# Substitutions in a minibinder against a Cellulomonadaceae immunity protein

The target is an immunity protein 63 domain-containing protein from Cellulomonadaceae.

Target sequence: MTRHDPTPVDARLASKVVRRVGRRLTGRERDGVRVAMVFHYGAVTLDPKHLVVWLLLDGRPSDELPEWLAVTPTLLPSLRPESVDYEWLLALRTEICDAFRDAGWPDPDGVDVLVDSAERVKAHGGWNYFR

Starting binder sequence: RRRKLKLTRKQRRAVRREQRRARRRFERLARKHGLLRSSPAFRDALERLLDEIAEQGGQPLGDRPIEIIVRKAVLDQ

Predicted complex (target, then binder):
């Protein structure tokens, strides 16, 4: 950050960015698969590199949706799920990374974006699913 | 570039206890899933796990989130 009034890189900034980009992404749909929720997780207070942005999907049964899938451009095609348009997931990741870039987050292209089913999360205890 | 948390002495003890327990579980799951101890991905994943416990004040994690951290690290390996 090279400006005179730098914004601190912390959990508050992460929440602000995720809330803003999440409003844009929630409800977005492709082939019957919808973005149901966007939130962040990880020990960003200790190190910004621990940021994880979660995309929870619905619109299809949970067994047709990814489970804790890391969305990366370098994921081998053989490991990509067939049940969801992976290029669409990559596009959503790009919007998230760009939002963090615009906010001054360090290494915004390295932001971890993980995908799961909203119904699977609910079935396994909601927040406890991530614990 | 890691930061410091403002923890009490009691909280630091709780954090260290839970970190030791989680480390043992992480190491078992790393062996199960082929995450090599010599890999930078191993160190990065373990750091992420230990920092998560510290940031939450020593609250335990279940095996599911630890296993997922390990599986993701295998992909980065």
């Amino acid at each position: 950050m090279t400006r005179h009034d730098p914004t601190p890189v912390d959990a508050r900034l992460a929440s602000k960015v995720v809330r803003r980009v999440g409003r844009r992404l929630t409800g977005r749909e492709r082939d019957g698969v919808r973005v149901a929720m966007v939130f962040h997780y990880g020990a960003v207070t200790l190190d910004p590199k621990h940021l994880v942005v979660w995309l929870l999907l619905d619109g299809r049964p949970s067994d047709e949706l990814p489970e804790w899938l890391a969305v990366t451009p370098t994921l081998l095609p053989s490991l990509r799920p067939e049940s969801v348009d992976y290029e669409w997931l990559l596009a959503l990741r790009t919007e998230i990374c760009d939002a963090f870039r615009d906010a001054g987050w360090p290494d915004p292209d390295g932001v971890d974006v993980l995908v799961d089913s909203a119904e699977r999360v609910k079935a396994h205890g909601g927040w406890n699913y991530f614990r | 570039r890691r930061r410091k948390l403002k923890l009490t002495r009691k909280q630091r003890r709780a954090v260290r206890r839970e970190q030791r327990r989680a480390r043992r579980r992480f190491e078992r799951l790393a062996r199960k899933h082929g995450l090599l101890r010599s890999s930078p991905a191993f160190r990065d994943a373990l750091e992420r796990l230990l920092d998560e416990i510290a940031e939450q004040g020593g609250q335990p994690l279940g095996d599911r989130p630890i296993e997922i951290i390990v599986r993701k690290a295998v992909l980065d390996q």

Every structure and every effect on binding described here comes from computation rather than experiment.

## Candidate 1

Changing binder glutamate 47 to glycine in helix 2 and lysine 72 to arginine in helix 3 weakens the modelled interaction. Originally, Glu47 forms a salt bridge with target Lys49, despite lying near target Asp47, and Lys72 pairs with target Asp112. No reliable complex emerges, and this candidate alone cannot separate the two effects.

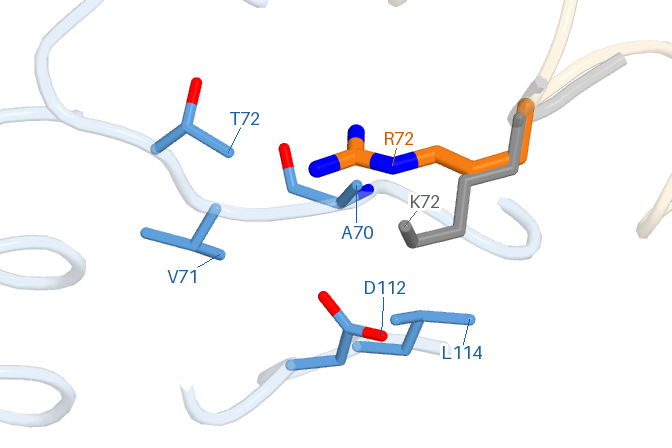
Binder lysine 72 (gray) to arginine (orange), overlaid on the earlier pose, with target Ala70, Asp112 and Leu114 in blue. Throughout, dashed lines are the polar contacts of just the one model drawn; the description keeps to bonds found in a majority of the models.

## Candidate 2

With arginine 48 to serine in helix 2, the binder is predicted to bind far worse. Arg48 rests against target His50, hydrogen-bonds to its backbone and forms a salt bridge with target Asp112. Short, neutral serine probably cannot span these partners, although its placement is uncertain.

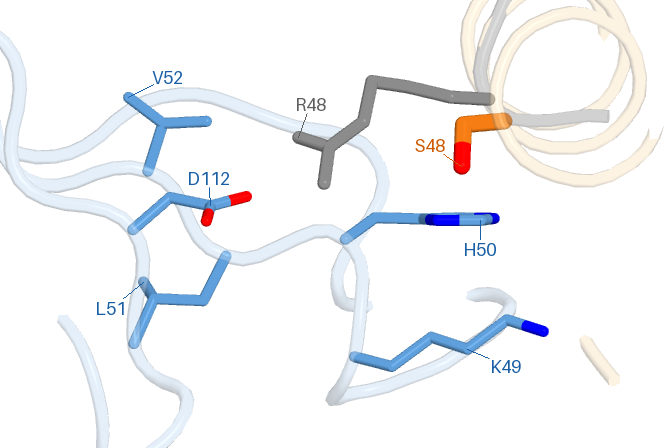
Binder arginine 48 to serine, overlaid on the earlier pose near target His50 and Asp112.

## Candidate 3

The modelled interaction gets weaker with arginine 3 to isoleucine in the binder's N-terminal loop. Arg3 hydrogen-bonds to the backbone of target Val9 and pairs backbone to backbone with target Leu46. Beta-branched isoleucine may suit this arrangement poorly, but no dependable structure confirms that.

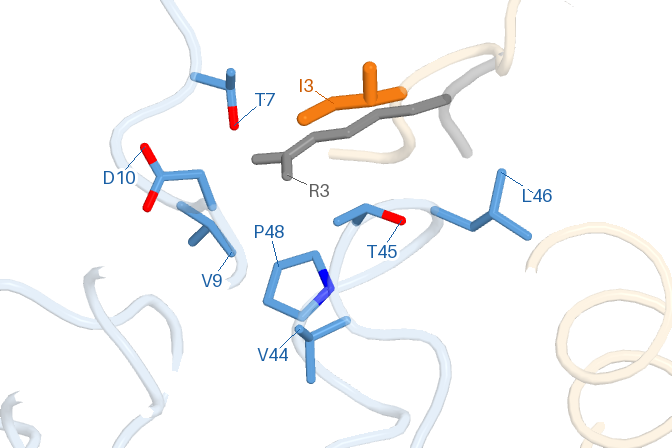
Binder arginine 3 to isoleucine, beside target Val9, Thr45 and Leu46.

## Candidate 4

On its own, lysine 72 to arginine strengthens the modelled interaction, giving the best design so far. The salt bridge to target Asp112 persists, while close packing there and a hydrogen bond from binder Arg64 to target Tyr129 disappear. Arginine's broad guanidinium group may pair better with the carboxylate, though the contacts do not explain the gain. The result implicates Gly47 in candidate 1.

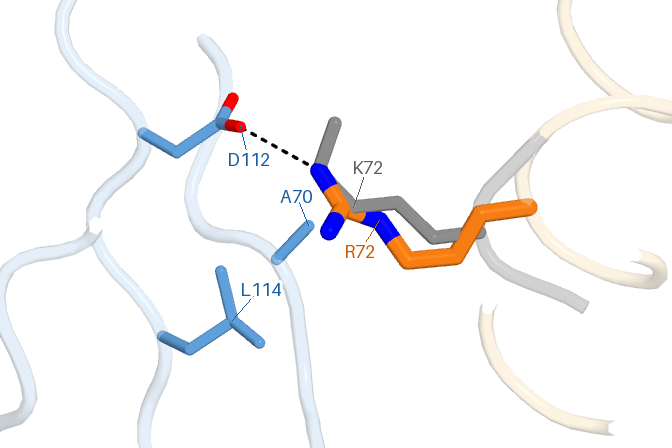
Binder lysine 72 to arginine, with target Ala70, Asp112 and Leu114.

## Candidate 5

A binder combining glutamate 55 to tyrosine in helix 2 with arginine 72 to serine is predicted to bind much worse. Glu55 hydrogen-bonds to the target backbone from Val44 to Leu46, and Arg72 pairs with target Asp112. The candidate has no well-defined position on the target; crowding by tyrosine or loss of the salt bridge could be responsible.

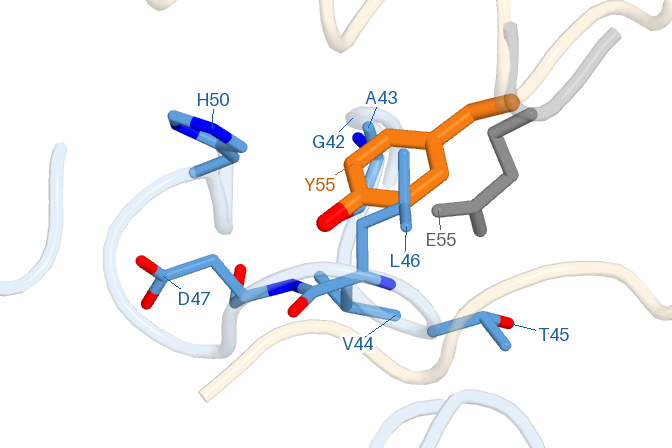
Binder glutamate 55 to tyrosine, superimposed on the earlier pose near target Ala43, Val44, Thr45 and Leu46.

## Candidate 6

Leucine 61 to valine, in the binder loop preceding helix 3, makes the modelled interaction far weaker. Leu61 only grazes target Arg131 in the best design so far, so direct contacts do not explain why the candidate cannot be placed reliably.

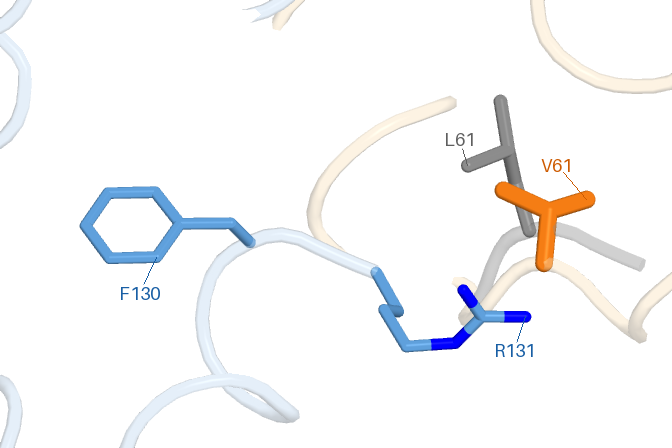
Binder leucine 61 to valine, near target Phe130 and Arg131.

## Candidate 7

Pairing arginine 37 to proline, in another binder loop, with leucine 61 to valine yields a design predicted to bind worse. Position 37 has no stable target contact before or after, and Val61 brushes target Arg131 as leucine does. Binder Glu52 gains contact with target Gly42, and binder Arg64 recovers its hydrogen bond to target Tyr129. Proline appears to soften the valine penalty, perhaps through the binder's conformation.

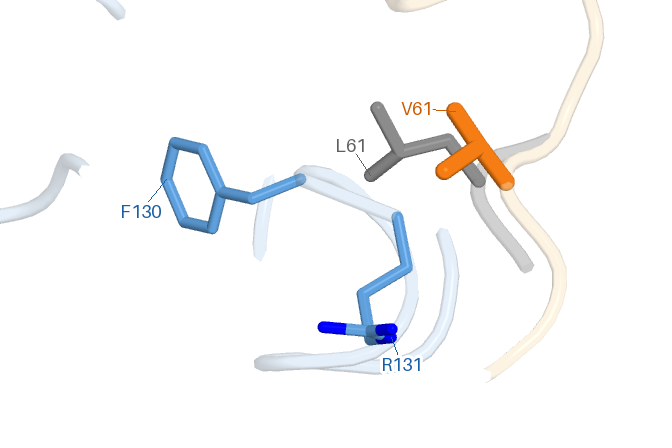
Binder leucine 61 to valine in this candidate, with target Phe130 and Arg131.

## Candidate 8

The modelled interaction weakens on changing proline 65 to glutamine in binder helix 3. Gln65 keeps proline's contact with target Arg131 and adds target Phe130. Elsewhere, binder Arg2 and Glu52 gain packing, while Arg3 and Leu5 lose some. A polar amide may be a poor partner for the aromatic surface.

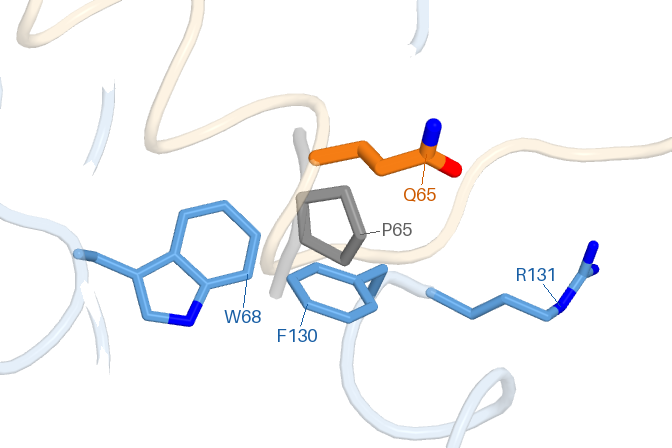
Binder proline 65 to glutamine, beside target Trp68, Phe130 and Arg131.

## Candidate 9

With lysine 4 to tyrosine in the N-terminal loop and arginine 64 to tyrosine in helix 3, the binder is predicted to bind far worse. Beforehand, Lys4 scarcely reaches target Leu46 and Arg64 lies against target Tyr129. Replacing flexible, charged side chains with rigid rings could disturb either site, but the resulting complex is too uncertain to tell.

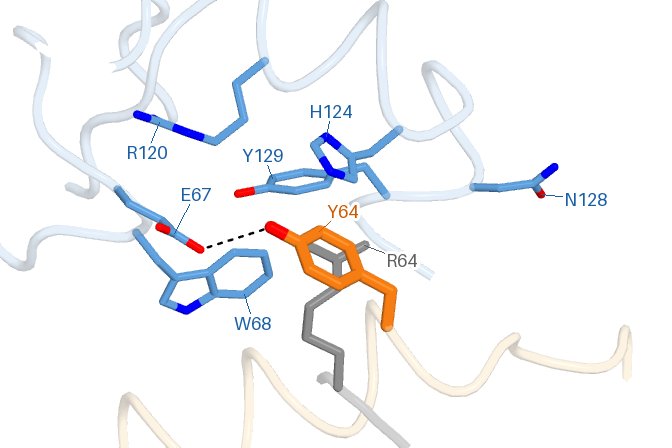
Binder arginine 64 to tyrosine, near target Glu67, His124 and Tyr129.

## Candidate 10

Together, glutamate 55 to valine and proline 65 to phenylalanine make the modelled interaction far stronger, and both join Arg72 in the best design so far. Val55 gives up glutamate's hydrogen bonds and sits against target Ala43 and Leu46. Phe65 retains contact with target Arg131 and adds target Tyr41 and Phe130. Nonpolar packing plausibly outweighs the lost bonds, especially as burying a carboxylate is costly, but neither substitution can be credited separately.

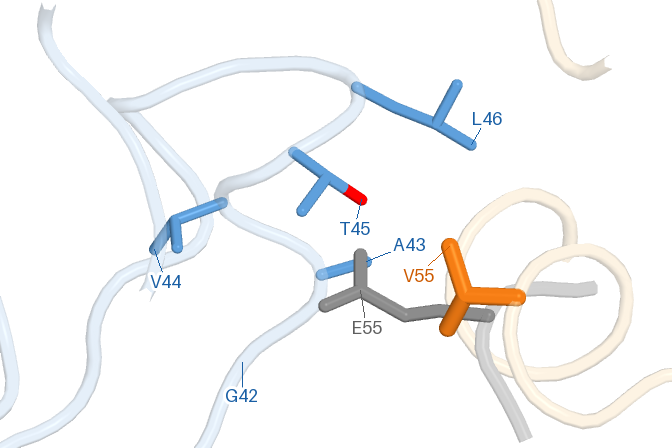
Binder glutamate 55 to valine, with target Ala43, Thr45 and Leu46.

## Candidate 11

Changing isoleucine 68 to glycine and arginine 72 to lysine, both in binder helix 3, weakens the modelled interaction. Ile68 nestles among target Trp54, Trp68 and Phe130, whereas glycine only skims Trp68. Binder Glu67 and Arg71 also lose contact with that tryptophan, while Lys72 keeps the salt bridge to target Asp112. Lost hydrophobic packing probably matters, although candidate 4 suggests that lysine contributes too.

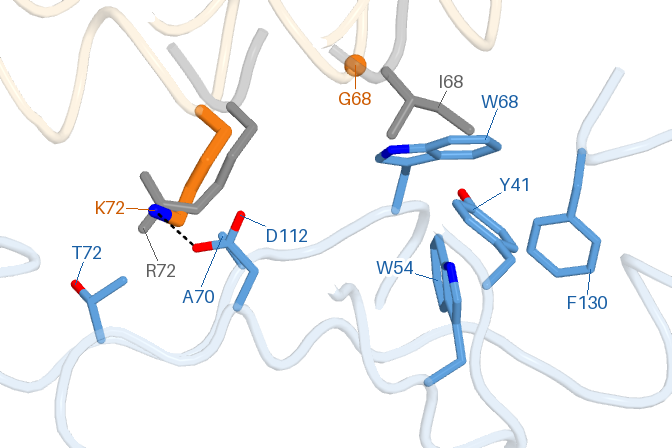
Binder isoleucine 68 to glycine and arginine 72 to lysine, with target Trp54, Trp68, Phe130 and Asp112.

## Candidate 12

After aspartate 51 to glutamate in helix 2, the binder is predicted to bind much worse. Asp51 fits against target Leu46 and His50 and hydrogen-bonds to the histidine. The charge is unchanged, yet no trustworthy arrangement results, suggesting that the site cannot accommodate the extra length.

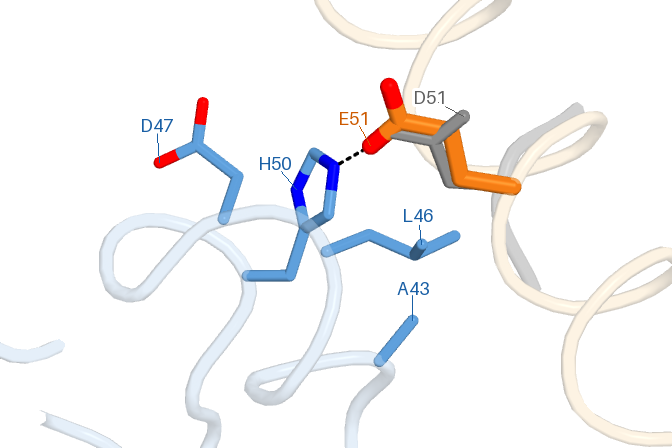
Binder aspartate 51 to glutamate, beside target Leu46, Asp47 and His50.

## Candidate 13

A far weaker modelled interaction follows from leucine 5 to tyrosine in the binder's N-terminal loop together with arginine 48 to tyrosine. Leu5 touches target Leu46, while Arg48 engages the target's Lys49 backbone, His50 and Asp112. The new geometry is unresolved. Tyrosine cannot replace the salt bridge, echoing candidate 2, but added bulk at position 5 may also contribute.

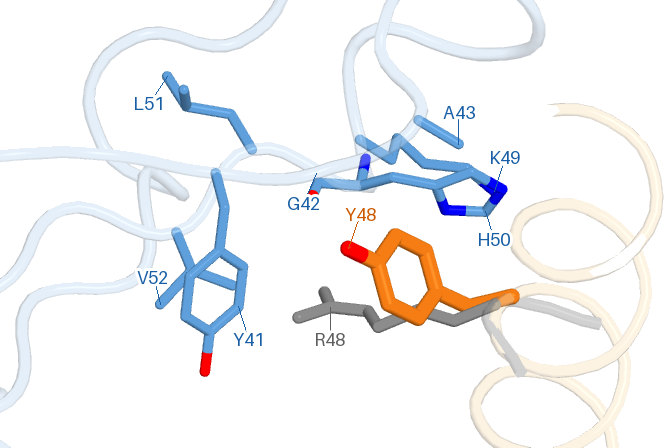
Binder arginine 48 to tyrosine, overlaid on the earlier pose near target Tyr41, Lys49 and His50.

## Candidate 14

Glutamate 52 to glutamine in binder helix 2 leaves the modelled interaction essentially unchanged and is not carried forward. The hydrogen bond to the backbone of target Ala43 survives, although packing against target Gly42 and Ala43 is lost. Negative charge therefore seems dispensable here.

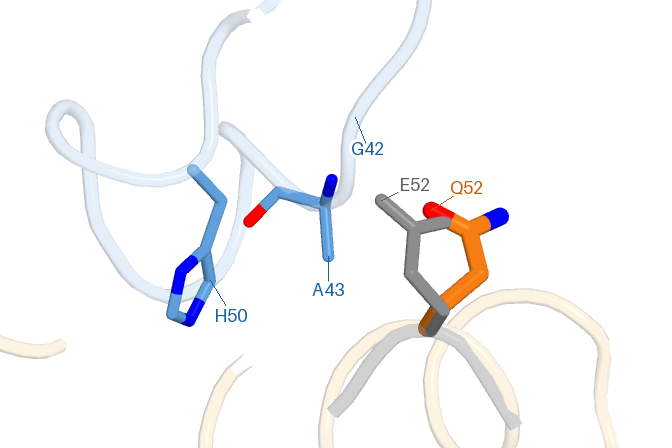
Binder glutamate 52 to glutamine, with target Gly42, Ala43 and His50.

## Candidate 15

With arginine 3 to tyrosine, the binder is predicted to bind about equally well, so arginine stays. Tyr3 loses the hydrogen bond to target Val9 but lies along target Pro6, Thr7, Pro8 and Leu46, preserving the backbone pairing with Leu46. The ring's packing may offset the lost polar contact.

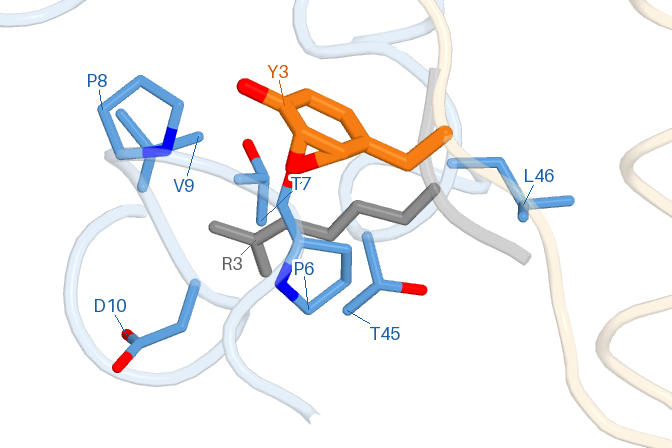
Binder arginine 3 to tyrosine, beside target Pro6, Thr7, Pro8, Val9 and Leu46.

## Candidate 16

Combining binder arginine 3 to phenylalanine with aspartate 51 to tyrosine greatly weakens the modelled interaction. The substitutions remove the side chains that hydrogen-bond to target Val9 and His50, and no convincing complex forms. Since position 3 tolerates tyrosine and position 51 disfavors even glutamate, Tyr51 is the likelier cause, though it is not tested alone.

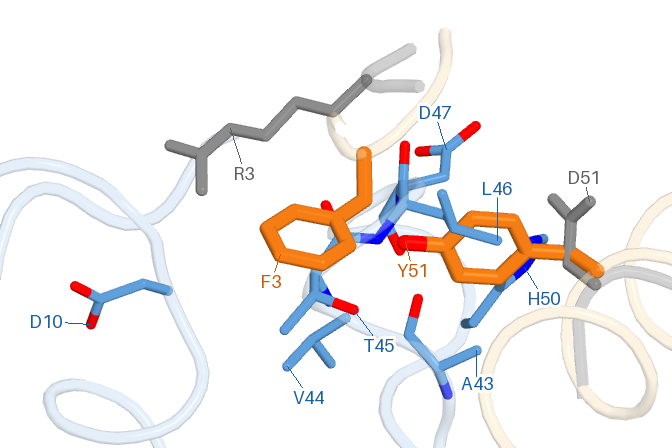
Binder arginine 3 to phenylalanine and aspartate 51 to tyrosine, superimposed on the earlier pose near target Thr45, Leu46 and His50.

## Final design and target preferences

Candidate 10 is the best overall. It carries Val55, Phe65 and Arg72, has a confidently modelled interface and is predicted to bind far better than the starting binder.

Final binder sequence: RRRKLKLTRKQRRAVRREQRRARRRFERLARKHGLLRSSPAFRDALERLLDEIAVQGGQPLGDRFIEIIVRRAVLDQ

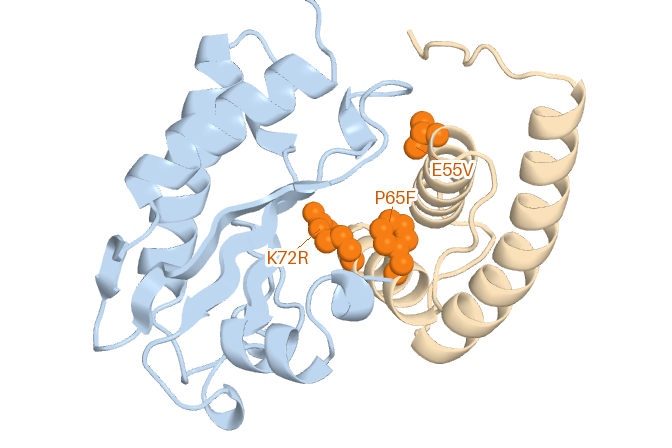
The final complex, with the target pale blue, the binder pale orange and the side chains that differ from the start as orange spheres.

The predictions favor nonpolar packing supported by specific polar contacts. In binder helix 3, aromatic Phe65 and aliphatic Ile68 cover the target's Tyr41, Trp54, Trp68 and Phe130. In helix 2, compact Val55 meets target Ala43 and Leu46, although its benefit is seen only together with Phe65. Arginines at binder positions 48 and 72 pair with target Asp112, and a short aspartate at 51 suits target His50. Binder position 52 accepts glutamate or glutamine, and position 3 accepts arginine or tyrosine, each keeping a hydrogen bond to the target backbone.

In the binder, the predictions argue against serine at 48, a longer side chain at 51, isoleucine at 3, valine at 61 and glutamine at 65. Glycine at 47 or 68 also appears unfavorable, though that evidence comes from paired substitutions.